User: How does a small helical binder grip a surface where exposed phenylalanines and alanines lie among arginines and glutamines? It has to cover nonpolar groups while accommodating their polar neighbours. The target is the pilus assembly protein PilM from Gammaproteobacteria.

Target sequence: MDVEAYALERSFGLLAAQLGNGHDELTVAVVDIGATMTTLSVLHHGRIIYTREQLFGGRQLTDEIQRRYGLSMEEAGLAKKQGGLPDDYVSEVLDPFKDALVQQVSRSLQFFFAAGQYNSVDHIMLAGGTASISGLEHLIQRRIGTPTMVANPFADMALSSKVNAGALASDAPALMIACGLALRSFD

Starting 94-residue minibinder: SEYDALIEEAKEILALFPANIPVTLRRIAAVDASGDKSKRAKMERAMLVELANHYDEVAQFIRQVIRNTRKGKMTLKQIRIKLRQFRELLRLLQ

Folding the sequences together gives this model.
Amino acid sequence: MDVEAYALERSFGLLAAQLGNGHDELTVAVVDIGATMTTLSVLHHGRIIYTREQLFGGRQLTDEIQRRYGLSMEEAGLAKKQGGLPDDYVSEVLDPFKDALVQQVSRSLQFFFAAGQYNSVDHIMLAGGTASISGLEHLIQRRIGTPTMVANPFADMALSSKVNAGALASDAPALMIACGLALRSFD
Amino acid sequence: SEYDALIEEAKEILALFPANIPVTLRRIAAVDASGDKSKRAKMERAMLVELANHYDEVAQFIRQVIRNTRKGKMTLKQIRIKLRQFRELLRLLQ
Repeated sequence: MDVEAYALERSFGLLAAQLGNGHDELTVAVVDIGATMTTLSVLHHGRIIYTREQLFGGRQLTDEIQRRYGLSMEEAGLAKKQGGLPDDYVSEVLDPFKDALVQQVSRSLQFFFAAGQYNSVDHIMLAGGTASISGLEHLIQRRIGTPTMVANPFADMALSSKVNAGALASDAPALMIACGLALRSFD
Repeated sequence: SEYDALIEEAKEILALFPANIPVTLRRIAAVDASGDKSKRAKMERAMLVELANHYDEVAQFIRQVIRNTRKGKMTLKQIRIKLRQFRELLRLLQ
């Protein structure tokens, strides 16, 4: 098992606050949407039973912002976070990107079903830097029909008053691997 | 027999996957012929290669289902579920 798979299995236990008692009995698809890769990991009994990577990620959105609006990569990245994009951004750029992403998730799940004996998963957990895009979890849930949440490994943790809880919540889905690696230091 | 009918249906679905490979290869060739060496063009090419591999992978899954059905290793219910899954994959890949 590679380091990232080990880390994901460790941090998966932190999702109990979101998944409830008996989460180990569930079959859960963790969809990690990075910059260039989207990785599906299916877990059952807290162990990864399937992994699939696809060449798709948040860079596709940034590249389309650059192309359509003539921005540099740095300008597109800032505009993506801060707003200020033209009135047609949502309909012409963001919504098509979300549709493509949902198609990638659907495709990955169907390969998992085709490879084995599973016909469904119980939950989809969105991880990675792109997981926080507004409305993405509801769109995936509507299109795929599986309960979908943005992963937050910190949902049931006490936080220091010096930690900005709002900023942490927005970053939390990107931190699944880092959290899993940090858990080893408490063994 | 009902098994023979499902095998013929599987063969019909199977034929649709390899038919998409030459189309995808022509798209790869068009990217190569453009001379565009940008990161965007390289990513597009990689995604098309991935797509061609997906078509081939599903074709292999279908062949395995046909083999297992002929060997008596699958129920009618299992075969029907698999054929539904393959049709959905065809839709999602197109």

Expert: The binder sets its second and third helices against the target helix carrying Phe111 and the nearby strand and loop. All structures and mutation effects here are computed predictions, not measurements. Each step is compared with the reference, the best design so far.

User: What do Met43Lys, Glu57Gln and Lys82Glu do?

Expert: They are predicted to impair binding. In the reference, binder Glu57 forms a salt bridge with target Arg52, and binder Lys82 hydrogen bonds to the backbone of target Phe113, Ala114 and Gly116. Binder Met43 only grazes the surface. The variant cannot be placed reliably, plausibly because glutamine lacks the bridging charge and glutamate cannot donate to backbone carbonyls.

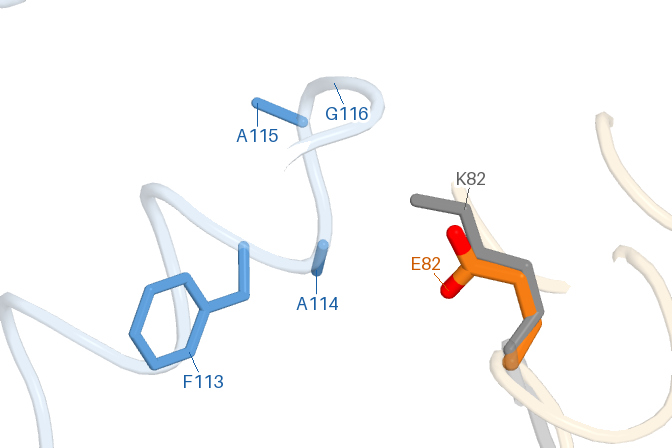
Lys82Glu overlaid on the reference pose near target Phe113 to Gly116, with the old side chain gray, the new one orange and target residues blue. Here and below, any dashes link polar atoms that lie close in one sampled model; the text follows the consensus of the predictions, so the two can differ.

User: What about Phe61Leu with Arg84Ala?

Expert: This pair ranks far higher and becomes the reference. On helix 2, binder Phe61 rests against target Phe111, Ala114 and Ala115, whereas leucine just brushes Ala114. Binder position 84 has no lasting contact either way, and binder Gln85 gains packing against target Ala114. A smaller side chain may let the helices settle better, though neither mutation is tested alone.

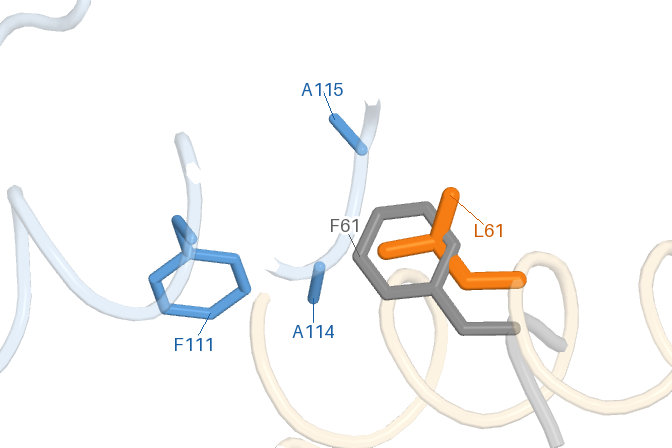
Phe61Leu beside target Phe111, Ala114 and Ala115.

User: And His54Asn with Val58Thr, on helix 2?

Expert: The ranking hardly moves, so the reference stays. Asparagine keeps histidine's hydrogen bond to target Arg52 and its contact with Phe111, but not with target Gln54. Threonine, more polar than valine, meets target Phe111 only lightly.

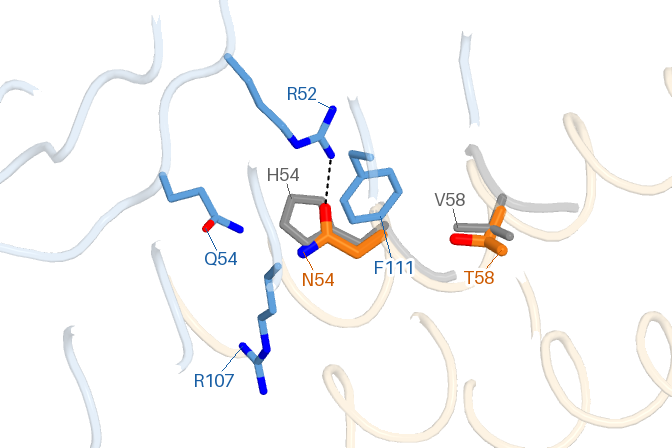
His54Asn and Val58Thr near target Arg52, Gln54 and Phe111.

User: How do Ala46Trp, His54Phe and Glu57Phe fare?

Expert: They are expected to reduce affinity sharply, and no dependable pose emerges. Phenylalanines cannot replace the polar bonds from binder His54 and Glu57 to target Arg52. Tryptophan may also crowd target Leu55, which the alanine just reaches.

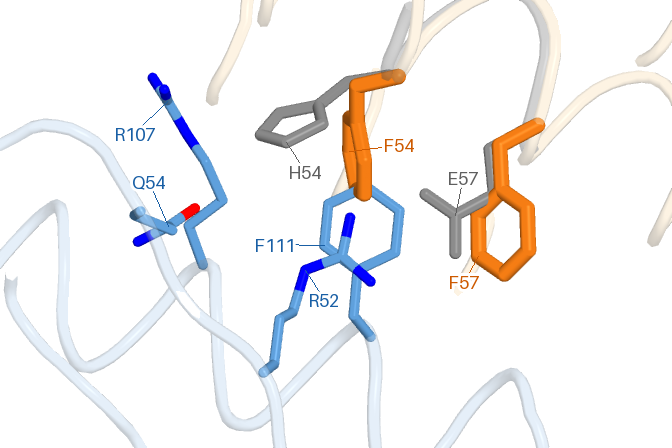
His54Phe and Glu57Phe overlaid on the reference pose near target Arg52 and Phe111.

User: What happens with Lys82Tyr, Gln85Asp and Glu88Leu on helix 3?

Expert: The design ranks far lower. The original lysine bonds to the target backbone, the glutamine lies against target Phe113 and Ala114, and the glutamate against target Gln110. The variant's placement is uncertain, but losing the amine and putting a charge beside nonpolar groups could both be costly.

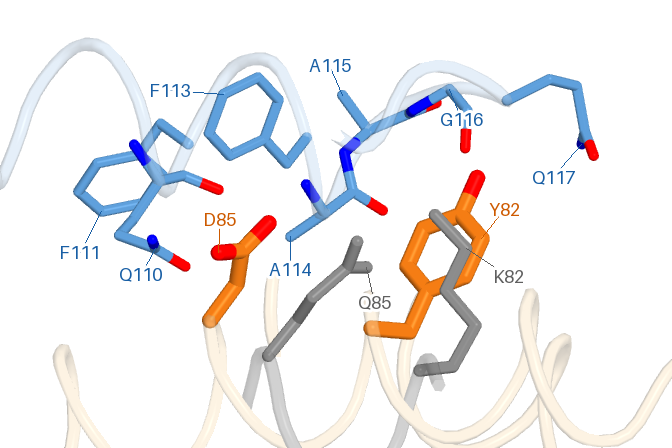
Lys82Tyr and Gln85Asp overlaid on the reference pose near target Phe113, Ala114 and Gly116.

User: What of Tyr3Phe and Asn53Asp?

Expert: Together they are predicted to improve binding, and both carry forward. Neither binder position, on helices 1 and 2 respectively, touches the target consistently before or after, so the contacts do not explain the gain.

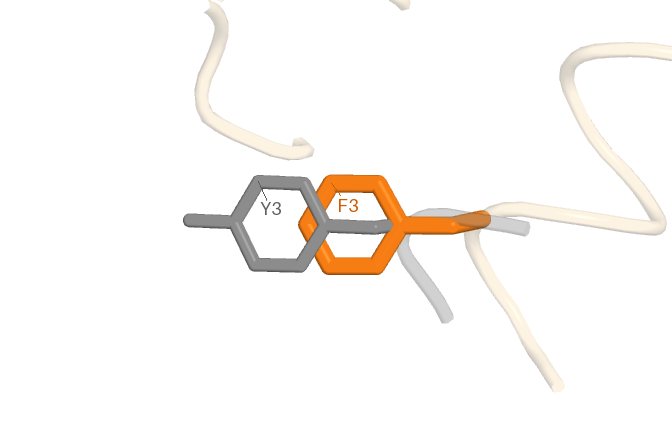
Tyr3Phe, with no target residue close enough to draw.

User: How about Phe86Tyr, Glu88Trp and Leu89Tyr?

Expert: These are expected to reduce affinity greatly. In the reference, binder Phe86 meets target Ala114, binder Glu88 meets target Gln110, and binder Leu89 covers target Gln110 and Phe111. The variant has no clear binding position, suggesting that this face of helix 3 lacks room for the added bulk.

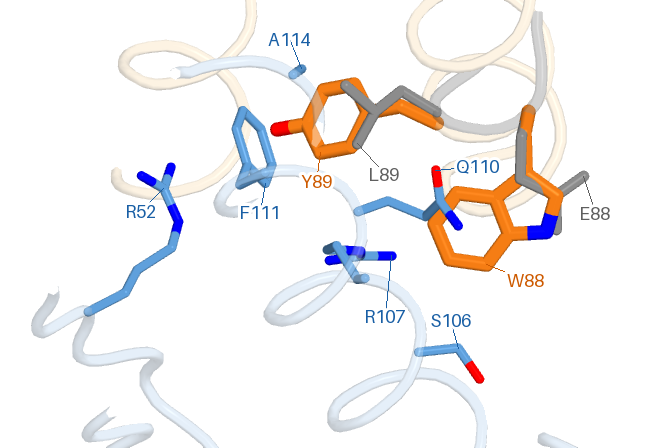
Leu89Tyr and Glu88Trp overlaid on the reference pose near target Gln110 and Phe111.

User: And Ile21Lys with Arg40His?

Expert: Predicted binding is essentially unchanged, and neither is kept. Binder Arg40 lies against the similarly charged target Arg67. Histidine removes both the repulsion and the packing, which may offset each other, while binder Lys39 now approaches another positive charge, target Arg59. Binder position 21 stays off the interface.

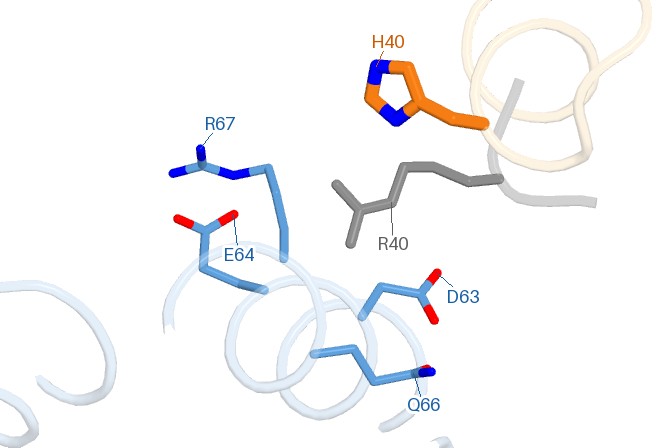
Arg40His near target Glu64 and Arg67.

User: What do Glu57Asp, Gln78Met and Gln85Met give?

Expert: They rank far lower, with no trustworthy pose. Aspartate may be too short to preserve the salt bridge to target Arg52. Methionine cannot reproduce the hydrogen bond that binder Gln85 now makes to target Asn119. Binder Gln78 only skims target Gln117, so it seems a less likely cause.

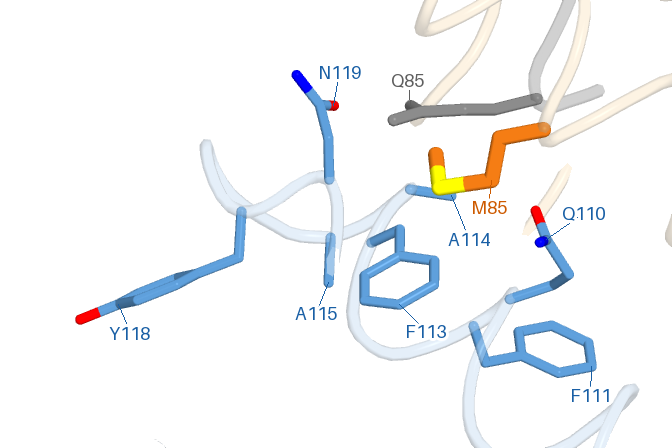
Gln85Met overlaid on the reference pose near target Phe113 and Asn119.

User: What if Arg40His comes with Leu51Lys?

Expert: It ranks about level, leaving the reference in place. Histidine again gives up target Arg67, and lysine loses the leucine's faint contact with target Arg107. Neither contact appears essential.

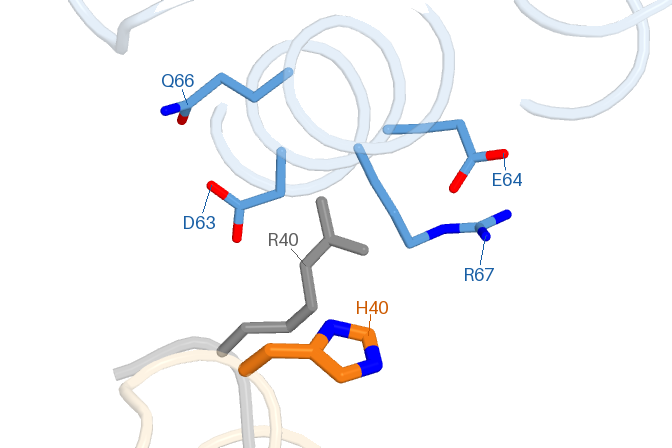
Arg40His with target Asp63, Glu64, Gln66 and Arg67.

User: And Gln85Met with Leu93Lys?

Expert: This step is predicted to impair binding severely, and the complex cannot be modelled with confidence. The amide that bonds to target Asn119 is again removed. Binder Leu93 rests against target Arg107, so lysine there would probably bring like charges together. Either mutation could be responsible.

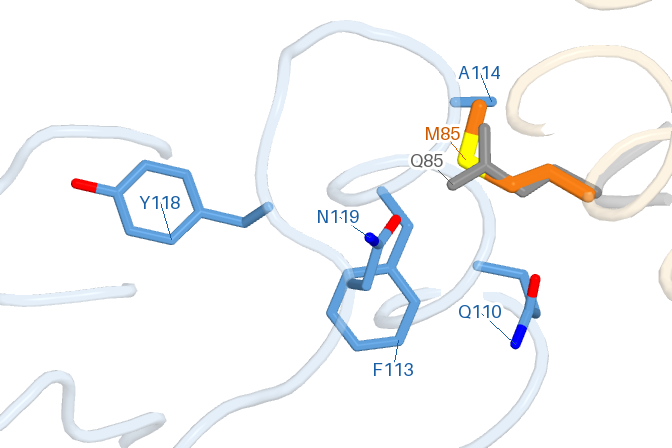
Gln85Met overlaid on the reference pose beside target Phe113, Tyr118 and Asn119.

User: How do Met47Gln, His54Gln and Val58Ala do on helix 2?

Expert: They are expected to enhance affinity, and this design becomes the reference. Binder Met47 only brushes the target, whereas glutamine hydrogen bonds to target Gln60 and the backbone of target Leu55. Binder position 54 loses its bond to target Arg52 and its contact with target Gln54, but both it and binder Ala58 still touch target Phe111. Binder Leu61 now presses on target Phe111 and Ala115, and the backbone of binder Gln85 bonds to target Gln110. New polar bonds and a closer fit may both contribute.

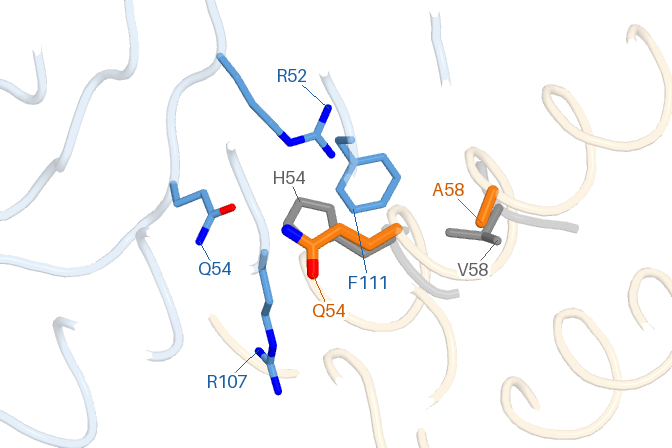
His54Gln and Val58Ala near target Arg52, Arg107 and Phe111.

User: What about Gln47Leu, Glu50Tyr and Leu61Trp?

Expert: That combination ranks far lower and has no reliable pose. Leucine cannot make the hydrogen bonds of binder Gln47, and tyrosine replaces binder Glu50, which lies along target Gln54 and Leu55 and bonds to the latter's backbone. Tryptophan may crowd target Phe111 and Ala115, consistent with the earlier gain when binder position 61 shrinks.

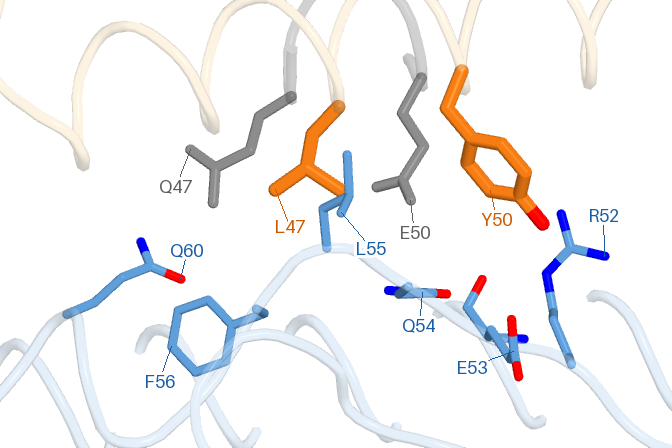
Glu50Tyr and Gln47Leu overlaid on the reference pose near target Gln54, Leu55 and Gln60.

User: What follows from Gln85Tyr and Leu92His?

Expert: They are predicted to impair binding. Tyrosine still meets target Phe113 and bonds to Asn119, but the bonds to target Gln110 and Tyr118 disappear. Histidine retains target Ser106 and Arg107 while losing the leucine's packing against Gln110. Despite new contacts elsewhere, binder Ala58 and Leu93 both lose their packing on target Phe111, so the larger rings may shift the fit.

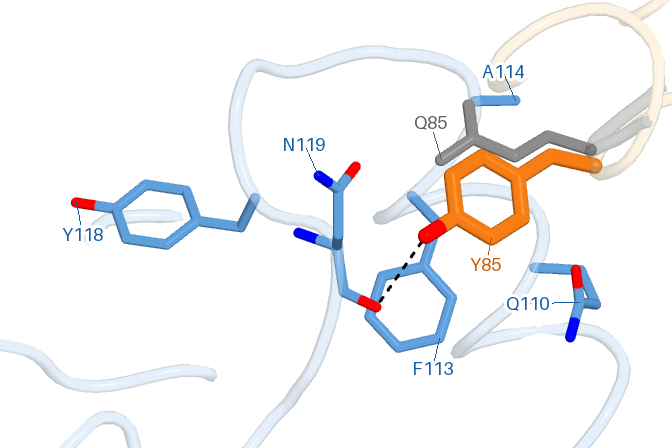
Gln85Tyr among target Gln110, Phe113, Tyr118 and Asn119.

User: And Gln85Tyr with Lys82Tyr?

Expert: This pair is expected to reduce affinity greatly, and its placement is unresolved. Because Tyr85 still permits a defined complex in the previous step, suspicion falls on losing binder Lys82, whose amine suits the backbone carbonyls at the end of the target helix.

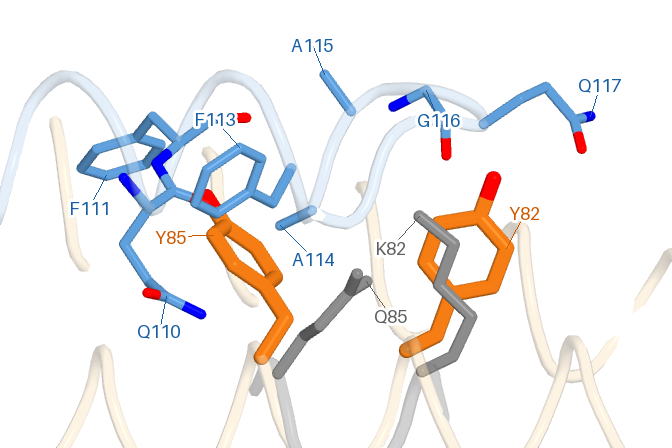
Gln85Tyr and Lys82Tyr overlaid on the reference pose near target Phe113, Ala114 and Gly116.

User: How does Leu16Glu with Gln54Asn compare?

Expert: It ranks much the same and is not adopted. Asparagine restores a hydrogen bond to target Arg52 and still touches Phe111, suggesting that this bond adds little. Binder position 16, on helix 1, has no persistent contact in either form.

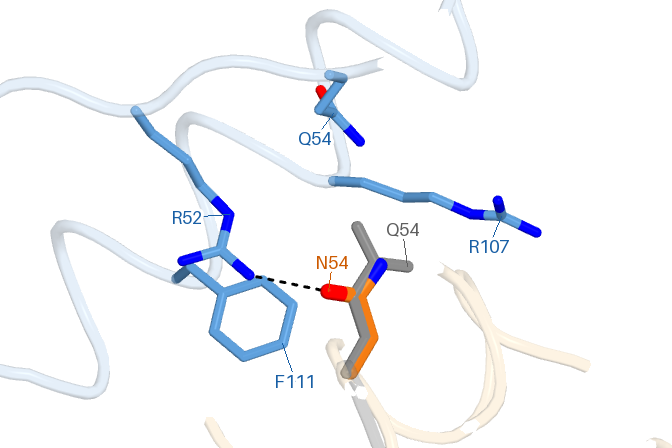
Binder Gln54Asn near target Arg52 and Phe111.

User: What do Arg40Trp and Glu50Ile do?

Expert: Expected affinity stays about the same, as does the reference. Tryptophan trades arginine's salt bridge with target Glu64 for contacts with target Asp63 and Arg67, while binder Lys39 gains bonds to target Asp63 and Gln66. Isoleucine still touches target Leu55 but loses the backbone hydrogen bond. Gains and losses may cancel.

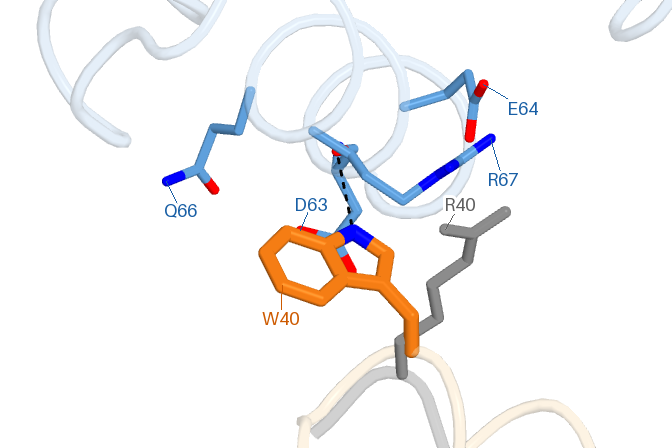
Arg40Trp beside target Asp63, Glu64 and Arg67.

User: And Lys39Asp, Glu50Asp and Gln78Met?

Expert: Predicted binding changes little, so they are not retained. Binder Asp39 removes a like-charge pairing with target Arg59, the shorter Asp50 only grazes target Leu55, and binder position 78 still skims target Gln117. Reduced repulsion may offset the lost hydrogen bond, or both may matter little.

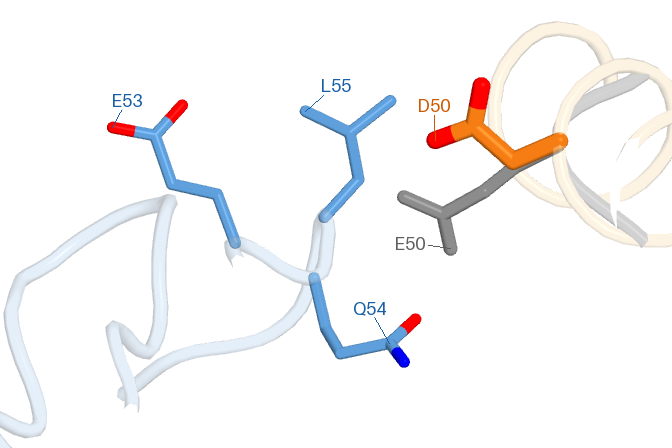
Glu50Asp beside target Glu53, Gln54 and Leu55.

User: Which design is best overall?

Expert: The one carrying Tyr3Phe, Met47Gln, Asn53Asp, His54Gln, Val58Ala, Phe61Leu and Arg84Ala. It ranks far higher than the start, and its interface is predicted with confidence.

Final sequence: SEFDALIEEAKEILALFPANIPVTLRRIAAVDASGDKSKRAKMERAQLVELADQYDEAAQLIRQVIRNTRKGKMTLKQIRIKLAQFRELLRLLQ

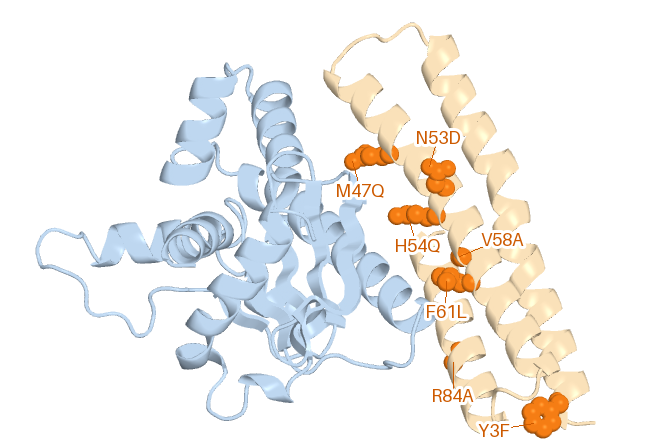
The final complex, with the target pale blue, the binder pale orange and side chains that differ from the start as orange spheres.

User: So what does this target want from a binder?

Expert: The predictions favor modest nonpolar side chains around target Phe111, supplied by binder Ala58, Leu61, Leu89 and Leu93, with binder Phe86 and Leu92 covering more of the same target helix. Around these they favor matched polar groups: binder Lys82 at that helix's end, binder Gln85 beside target Asn119, binder Glu57 opposite target Arg52, and binder Gln47 reaching target Leu55 and Gln60. Since the mutations come in groups, these individual roles are inferences.

Binder position 54 accepts histidine, asparagine or glutamine, and positions 39, 40, 50 and 78 tolerate some change. The predictions argue against adding aromatic bulk to the central face, placing a positive charge against target Arg107, or replacing the binder's polar anchors at positions 57, 82 and 85.